Changing a minibinder against regX3, trial by trial

The surface this binder covered was a largely helical patch of regX3, a sensory transduction protein from Actinomycetes. Several alanines lay there among larger side chains, and the 82-residue minibinder met them with its first and fourth helices.

Target sequence: MGETFQNRKEPPDGAEPATSVDPMQQETPRGQEARGQQTTEVVVVEDDPTVRAAVGAYLRANGYEVSSFGDGVSARTALRERTPDVVIVDRMLPGISGDELCRDLRSFSDVPIMMLTALGQVDDRIEGFEFGVDDYLAKPFSLRELSMRVGALVRRAQAVQAAAGEVRAGVFAIDPLRRRVWVRGEEIALTGREYDLLLFLARNEGRALGREELLREAWGWSFGEASTVTVHVRRLREKIEQDPRDPVHLRTEWGVGYRFSSDGDRS

Starting binder: SKDIFAKAMRYILKAGGMSDEEAEKVVKSLSPQYEKISSSKNEEERVKEFKKLKRAIKEDPRLDAFTVAILIILLEELYLDQ

The two are predicted to dock like this:
Amino acid sequence: MGETFQNRKEPPDGAEPATSVDPMQQETPRGQEARGQQTTEVVVVEDDPTVRAAVGAYLRANGYEVSSFGDGVSARTALRERTPDVVIVDRMLPGISGDELCRDLRSFSDVPIMMLTALGQVDDRIEGFEFGVDDYLAKPFSLRELSMRVGALVRRAQAVQAAAGEVRAGVFAIDPLRRRVWVRGEEIALTGREYDLLLFLARNEGRALGREELLREAWGWSFGEASTVTVHVRRLREKIEQDPRDPVHLRTEWGVGYRFSSDGDRS
Amino acid sequence: SKDIFAKAMRYILKAGGMSDEEAEKVVKSLSPQYEKISSSKNEEERVKEFKKLKRAIKEDPRLDAFTVAILIILLEELYLDQ
Repeated sequence: MGETFQNRKEPPDGAEPATSVDPMQQETPRGQEARGQQTTEVVVVEDDPTVRAAVGAYLRANGYEVSSFGDGVSARTALRERTPDVVIVDRMLPGISGDELCRDLRSFSDVPIMMLTALGQVDDRIEGFEFGVDDYLAKPFSLRELSMRVGALVRRAQAVQAAAGEVRAGVFAIDPLRRRVWVRGEEIALTGREYDLLLFLARNEGRALGREELLREAWGWSFGEASTVTVHVRRLREKIEQDPRDPVHLRTEWGVGYRFSSDGDRS
Repeated sequence: SKDIFAKAMRYILKAGGMSDEEAEKVVKSLSPQYEKISSSKNEEERVKEFKKLKRAIKEDPRLDAFTVAILIILLEELYLDQ
């Protein structure tokens, strides 16, 4: 039982993604505005205005749409009107406490919750899991770690929602729960970034997607090098196209970005 | 104090790996420019000072690209809240 078609020689990121502005970024596609529904929404409830501003700015830089609240009362009102994709709650809030807010939220929603806590003693953490909190982050915390944990919560929730459905379109079959892909009935090996890119493209089949939108949605970055996208599109083509130099599935839309067609429509 | 920009910048810089000493040098060089925005009496002056600070952040050799992006977002949000 050999690895008949797995190719592990491609580097995970063979091109330097951080060095240059791609001309395609300068033509921000109209699709970003039309795609606002797919931007991950995060609610931050934190009474310290410095922490609230810093967390908000960092998460927005990483491609999240952020609404922030300085107290539990205003947060509760907003959360009852509209459920975001992730809630970040300080445990200690004026008015309604973070614990009470989470308890209330759980009465009507399964939204992922991360609680920010002042870690005084290790043995007191069990109380938070009783309220259905999904993750904890002790203060002081790294903003990078907070952002990574938010991304993990989002991916976990999305995987649960997608677990029932294999995505089948044209010659493609995608299993989001196990992150497996078949093209023309043959399973192909994708890196995590290649998989995330393909999945996003497939869910937006037929739309021309700009490099900035792809970077934000598949990488979770608001900024960064658009050349990262270009390199990964090339690598993905090498794995999904019969002829990568004449692609039929993942085409360049000059002046805009890229478009995916599961059929390989010849036009 | 109402110097949220300076405090949030310090937090962001230290979370990005700067020492306390390095972060404070950056804060001291940039925060006075924000105060000029806050104290501007008309929109033309406010926009001019905002653009100056935005450029100063972008050109600061001590800041990497991600830190610049975060600070620009922070600046824009606090500017709009005025």

Every structure here was computed, and every verdict on binding came from a prediction about the interface, with nothing measured. At the outset, binder helix 1 lay against the target's Pro49, Thr50, Val51, Ala54 and Leu143, while helix 4 covered its Ala53, Ala57, Tyr58, Arg60 and Ala61. Each trial changed the baseline, meaning the best design so far, and was compared with it.

Trial 1. The change E77N replaced a glutamate on binder helix 4 that rested against the target's Arg60 and formed a salt bridge with it. Predicted binding was weaker, and the starting design remained the baseline. The variant could not be placed on the target with confidence, so its contacts were unknown. Asparagine is shorter and uncharged, and losing the negative partner for the arginine was the likely cost.

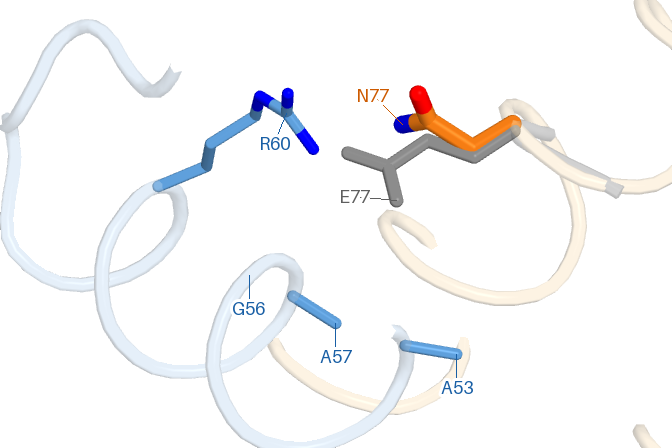
E77N laid onto the earlier design's pose, with the old side chain in gray, the new one in orange, and the target's Ala53, Gly56, Ala57 and Arg60 in blue. Dashes in these pictures mark polar contacts in a single prediction; a bond that most other predictions lack is treated as absent in the text.

Trial 2. A69S+I73E altered two residues on helix 4. The binder's Ala69 had no consistent contact with the target, whereas its Ile73 lay against the target's Ala57, Arg60 and Ala61. The pair made predicted binding stronger and became the baseline. Ser69 grazed Ala61, and Glu73 touched the same residues as the isoleucine had. The binder also shifted, and its Glu77 stopped packing against Arg60 while keeping the salt bridge. A further negative charge near the arginine may have helped, but with the changes made together, neither could be given the credit.

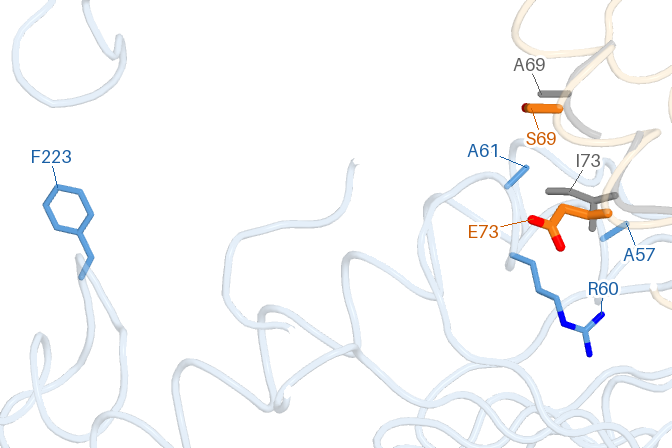
A69S+I73E, shown with the target's Ala57, Arg60, Ala61 and Phe223.

Trial 3. Y11F removed the hydroxyl from a tyrosine on helix 1. In the current baseline, this residue touched the target's Ala54 and Leu143 and made a hydrogen bond to the backbone of its Phe141. Predicted binding was essentially unchanged, so the tyrosine stayed. In a shifted pose, Phe11 kept the contacts with Ala54 and Leu143 but lacked the hydrogen bond. That bond probably contributed little overall, with nonpolar contact doing most of the work.

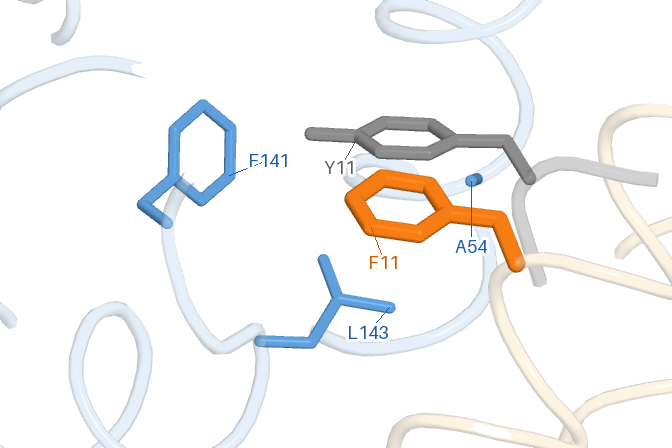
Y11F, shown with the target's Ala54, Phe141 and Leu143.

Trial 4. I70V shortened a helix 4 side chain that sat against the target's Ala57, Tyr58 and Ala61. The result was much stronger predicted binding, and Val70 was carried forward. The valine touched the same target residues, so the contacts alone did not explain the gain. Valine keeps the branched, nonpolar character of isoleucine with one carbon fewer, and it may have let the helix settle more comfortably against the small alanines.

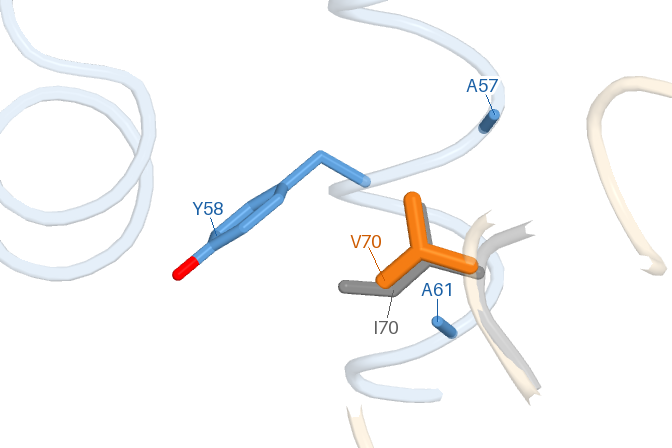
I70V, shown with the target's Ala57, Tyr58 and Ala61.

Trial 5. F66M exchanged an aromatic ring on helix 4 for a flexible chain. The binder's Phe66 had lain across the target's Tyr58, Ala61 and Asn62. Binding was predicted to be weaker, and the baseline kept its phenylalanine. Met66 reached only Tyr58, and although the binder's Glu77 regained its packing against the target's Arg60, this did not make up the difference. A broad, flat ring seemed to cover this end of the patch better than a narrow chain.

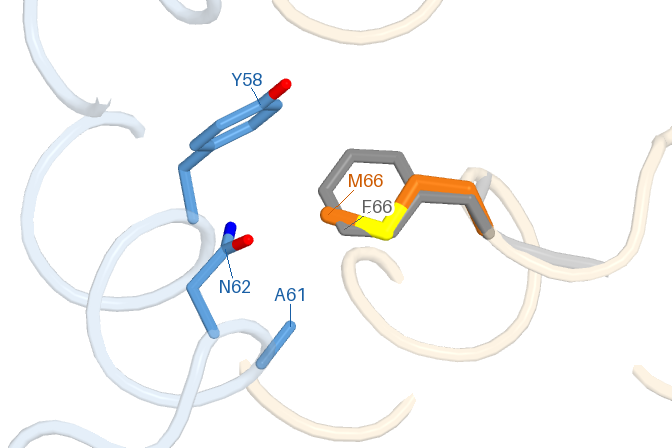
F66M, with the old binder laid onto the new pose, beside the target's Tyr58, Ala61 and Asn62.

Trial 6. S69E+L74F enlarged two side chains on helix 4, where Ser69 only brushed the target's Ala61 and Leu74 rested on its Ala53. Predicted binding became much weaker, and neither change was kept. Glu69 and Phe74 had the same partners as the residues they replaced, but over on helix 1 the binder's Ala8 lost contact with the target's Ala54. Added bulk might have lifted the binder a little, or the new charge might have been poorly placed. This trial could not separate the two effects.

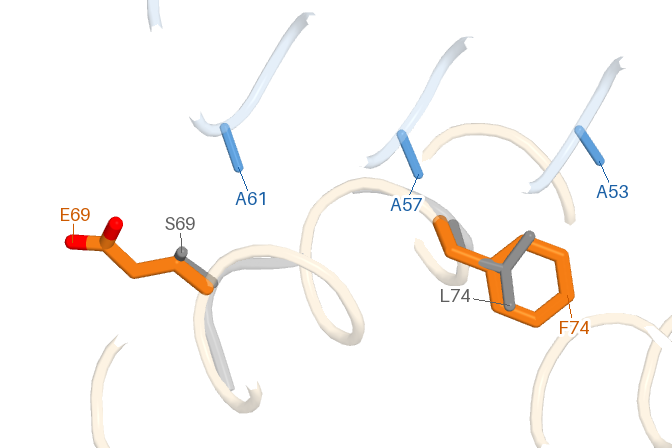
S69E+L74F, shown with the target's Ala53, Ala57 and Ala61.

Trial 7. I12F put a ring in place of a helix 1 isoleucine that touched the target's Ala54. The variant was set aside, with much weaker predicted binding. Phe12 lay against the target's Tyr58 and Leu143 instead. Nearby, the binder's Tyr11 gained contact with the target's Val51 but lost its hydrogen bond to Phe141, and the binder's Ala8 came away from Ala54. Since that hydrogen bond had seemed dispensable in trial 3, the likelier cause was a ring too large for the space, disturbing the fit around Ala54.

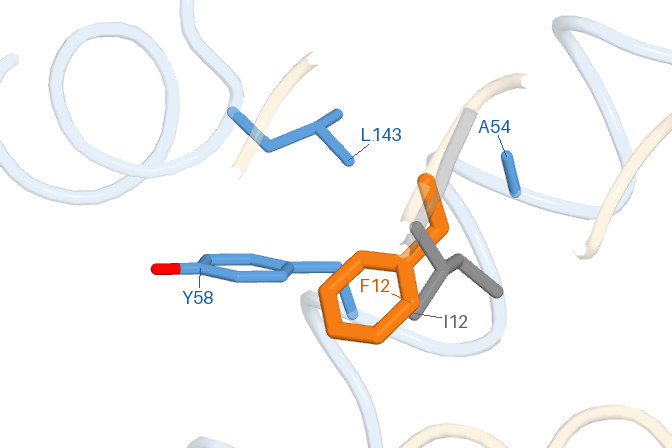
I12F, with the old binder laid onto the new pose, beside the target's Ala54, Tyr58 and Leu143.

Trial 8. L74P introduced proline into helix 4, at the leucine that covered the target's Ala53. Predicted binding fell far below that of the baseline, which was retained. No reliable pose emerged, leaving no new contacts to interpret. Proline lacks the backbone hydrogen that a helix needs for its regular hydrogen bonds, so it may have distorted the helix that carried much of the interface, as well as removing the leucine's nonpolar surface.

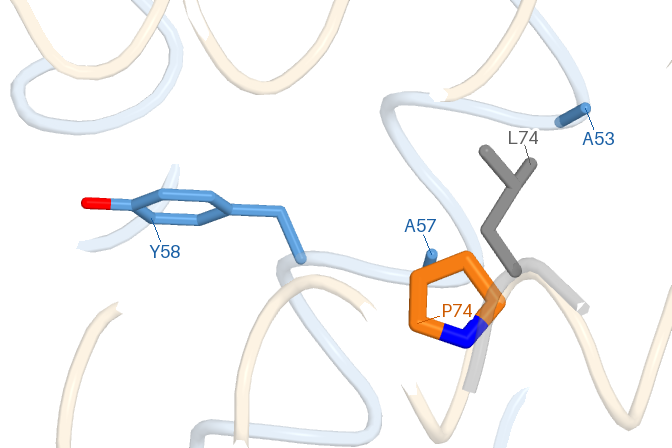
L74P laid onto the earlier design's pose, beside the target's Ala53, Ala57 and Tyr58.

Trial 9. E73Q swapped the binder glutamate that lay against the target's Ala57, Arg60 and Ala61 for its neutral amide. This gave weaker predicted binding, and Glu73 stayed. Gln73 touched the same residues and was nearly the same shape, which pointed to charge as the difference. Although Glu73 showed no salt bridge, it could still have been attracted to the positive Arg60 beside it. That reading also fitted trial 2, where the charge had first been added.

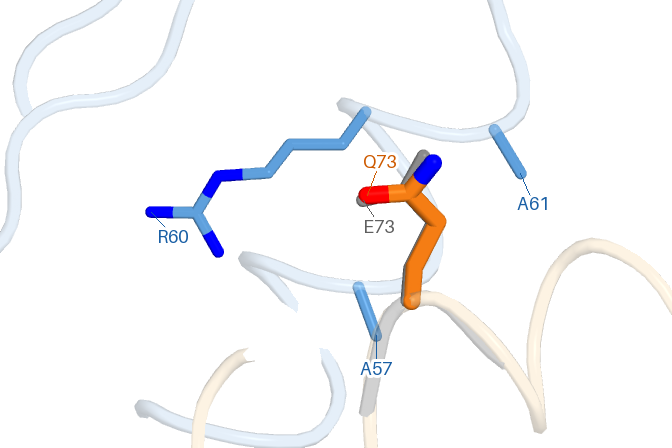
E73Q, shown with the target's Ala57, Arg60 and Ala61.

Trial 10. L74F, this time alone, replaced the binder leucine resting on the target's Ala53. Predicted binding was weaker, so the baseline did not change. Phe74 still touched Ala53, and once again the binder's Ala8 lost the target's Ala54. The ring was therefore enough to cause that loss, perhaps by propping the binder away from the surface. The drop was smaller than in trial 6, made from the same baseline, which suggested that S69E had added a cost of its own, at least alongside Phe74.

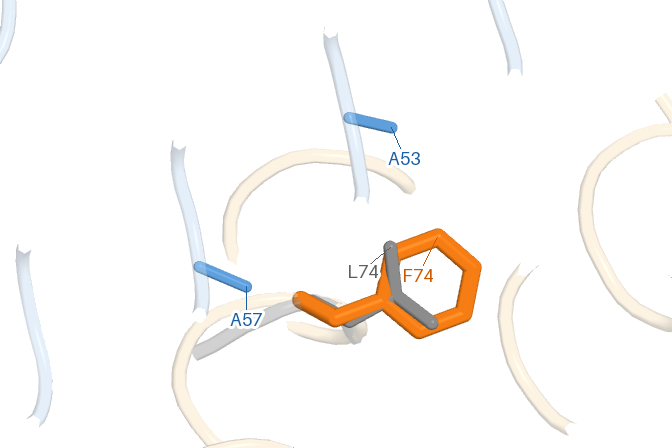
L74F, shown with the target's Ala53 and Ala57.

Trial 11. Y11M replaced the helix 1 tyrosine that touched the target's Ala54 and Leu143 and hydrogen-bonded to the backbone of its Phe141. With methionine, predicted binding was stronger, and this design became the baseline. Met11 kept the contacts with Ala54 and Leu143 without the hydrogen bond, while the binder's Ile12 no longer touched Ala54. Phenylalanine had made no real difference here, so removing the hydroxyl was unlikely to be the explanation. More probably, a flexible nonpolar chain adapted to the site better than either rigid ring.

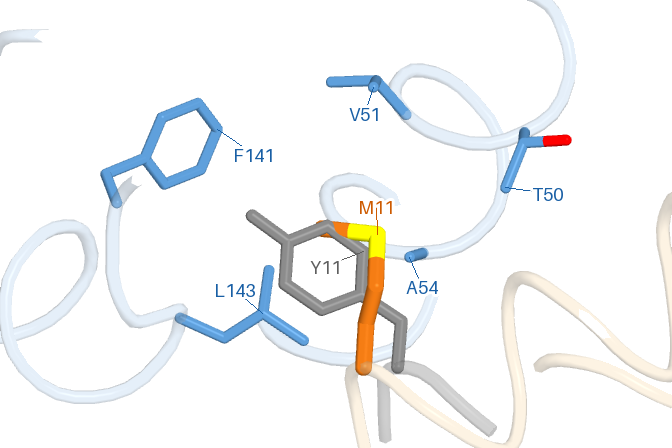
Y11M, shown with the target's Thr50, Val51, Ala54, Phe141 and Leu143.

Trial 12. A15L lengthened a small helix 1 residue that sat against the target's Leu143. Much weaker predicted binding followed, and Ala15 was retained. Leu15 still touched Leu143, but the binder moved, bringing its Ile12 onto the target's Ala54 and its Leu74 onto Ala57. These added contacts did not amount to a better fit. The alanine probably allowed a close approach to Leu143 that a larger side chain could not preserve.

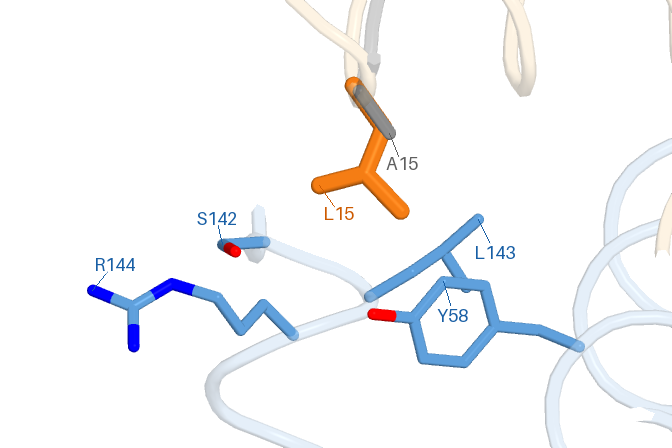
A15L, with the old binder laid onto the new pose, beside the target's Tyr58, Ser142, Leu143 and Arg144.

Trial 13. K7A trimmed a helix 1 lysine that lay against the target's Thr50. Predicted binding held about level, and the baseline kept Lys7. Ala7 still touched Thr50, suggesting that the part of the residue nearest the backbone supplied the useful contact. The long chain and its positive charge seemed to matter little.

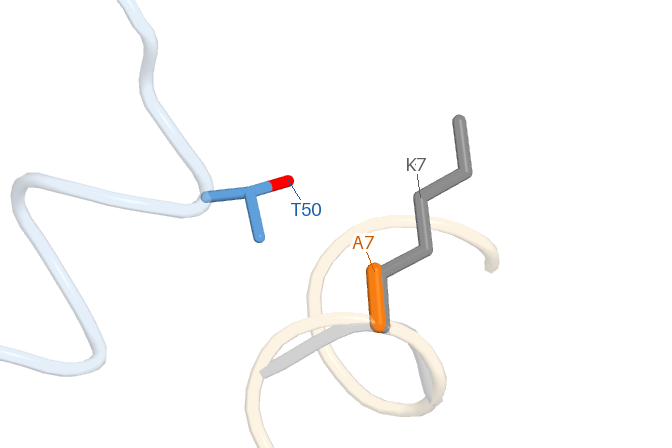
K7A, with the old binder laid onto the new pose, beside the target's Thr50.

Trial 14. M11K placed a charged residue where the binder's methionine touched the target's Ala54 and Leu143. The change left predicted binding much weaker and was discarded. The pose shifted, and Lys11 lay against the target's Thr50 and Ala54, no longer reaching Leu143. Lysine is long and flexible like methionine, but its charged tip is costly to shield from water. Taken with the tyrosine and phenylalanine results, this suggested that flexibility helped only when the side chain was also nonpolar.

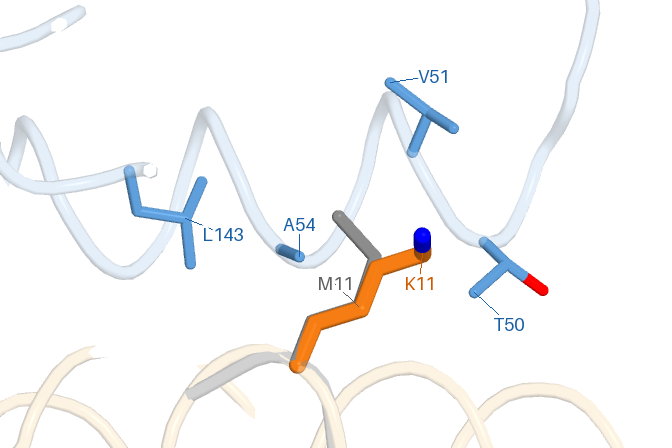
M11K, with the old binder laid onto the new pose, beside the target's Thr50, Val51, Ala54 and Leu143.

Trial 15. E77D shortened the helix 4 glutamate that formed the salt bridge with the target's Arg60. There was no clear difference in predicted binding, so Glu77 stayed. Asp77 made the same salt bridge. Aspartate is about the size of the asparagine that had weakened predicted binding in trial 1, so charge appeared to matter more than length, although those trials had different baselines.

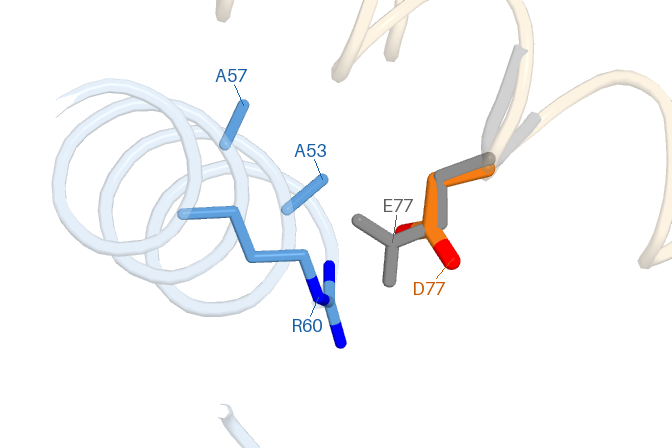
E77D, shown with the target's Ala53, Ala57 and Arg60.

The best design overall came from trial 11 and carried Y11M+A69S+I70V+I73E. Its predicted binding was much stronger than that of the starting design, and its interface was modelled with confidence.

Final binder: SKDIFAKAMRMILKAGGMSDEEAEKVVKSLSPQYEKISSSKNEEERVKEFKKLKRAIKEDPRLDAFTVSVLIELLEELYLDQ

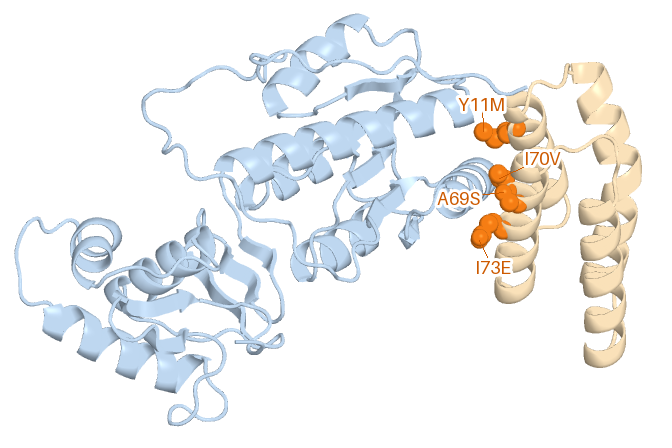
The whole final complex, with the target in pale blue, the binder in pale orange, and the side chains that differ from the start as orange spheres.

On this target, the predictions favored a close fit of modest nonpolar side chains, with negative charge beside the arginine. On binder helix 1, that meant a flexible, nonpolar Met11 against the target's Ala54 and Leu143, with Ala8 on Ala54 and both Ile12 and a small Ala15 at Leu143. The binder's Ile4 covered the target's Pro49 but was never varied, and position 7 accepted either lysine or alanine against Thr50.

On helix 4, the predictions favored the ring of Phe66 across the target's Tyr58, Ala61 and Asn62, a compact Val70 against its Ala57, Tyr58 and Ala61, and Leu74 on its Ala53. Near the target's Arg60, they preferred glutamate at binder position 73 and either glutamate or aspartate at 77. They went against extra bulk at binder positions 12, 15 and 74, proline at 74, lysine at 11, neutral amides at 73 and 77, and, less certainly, glutamate at 69.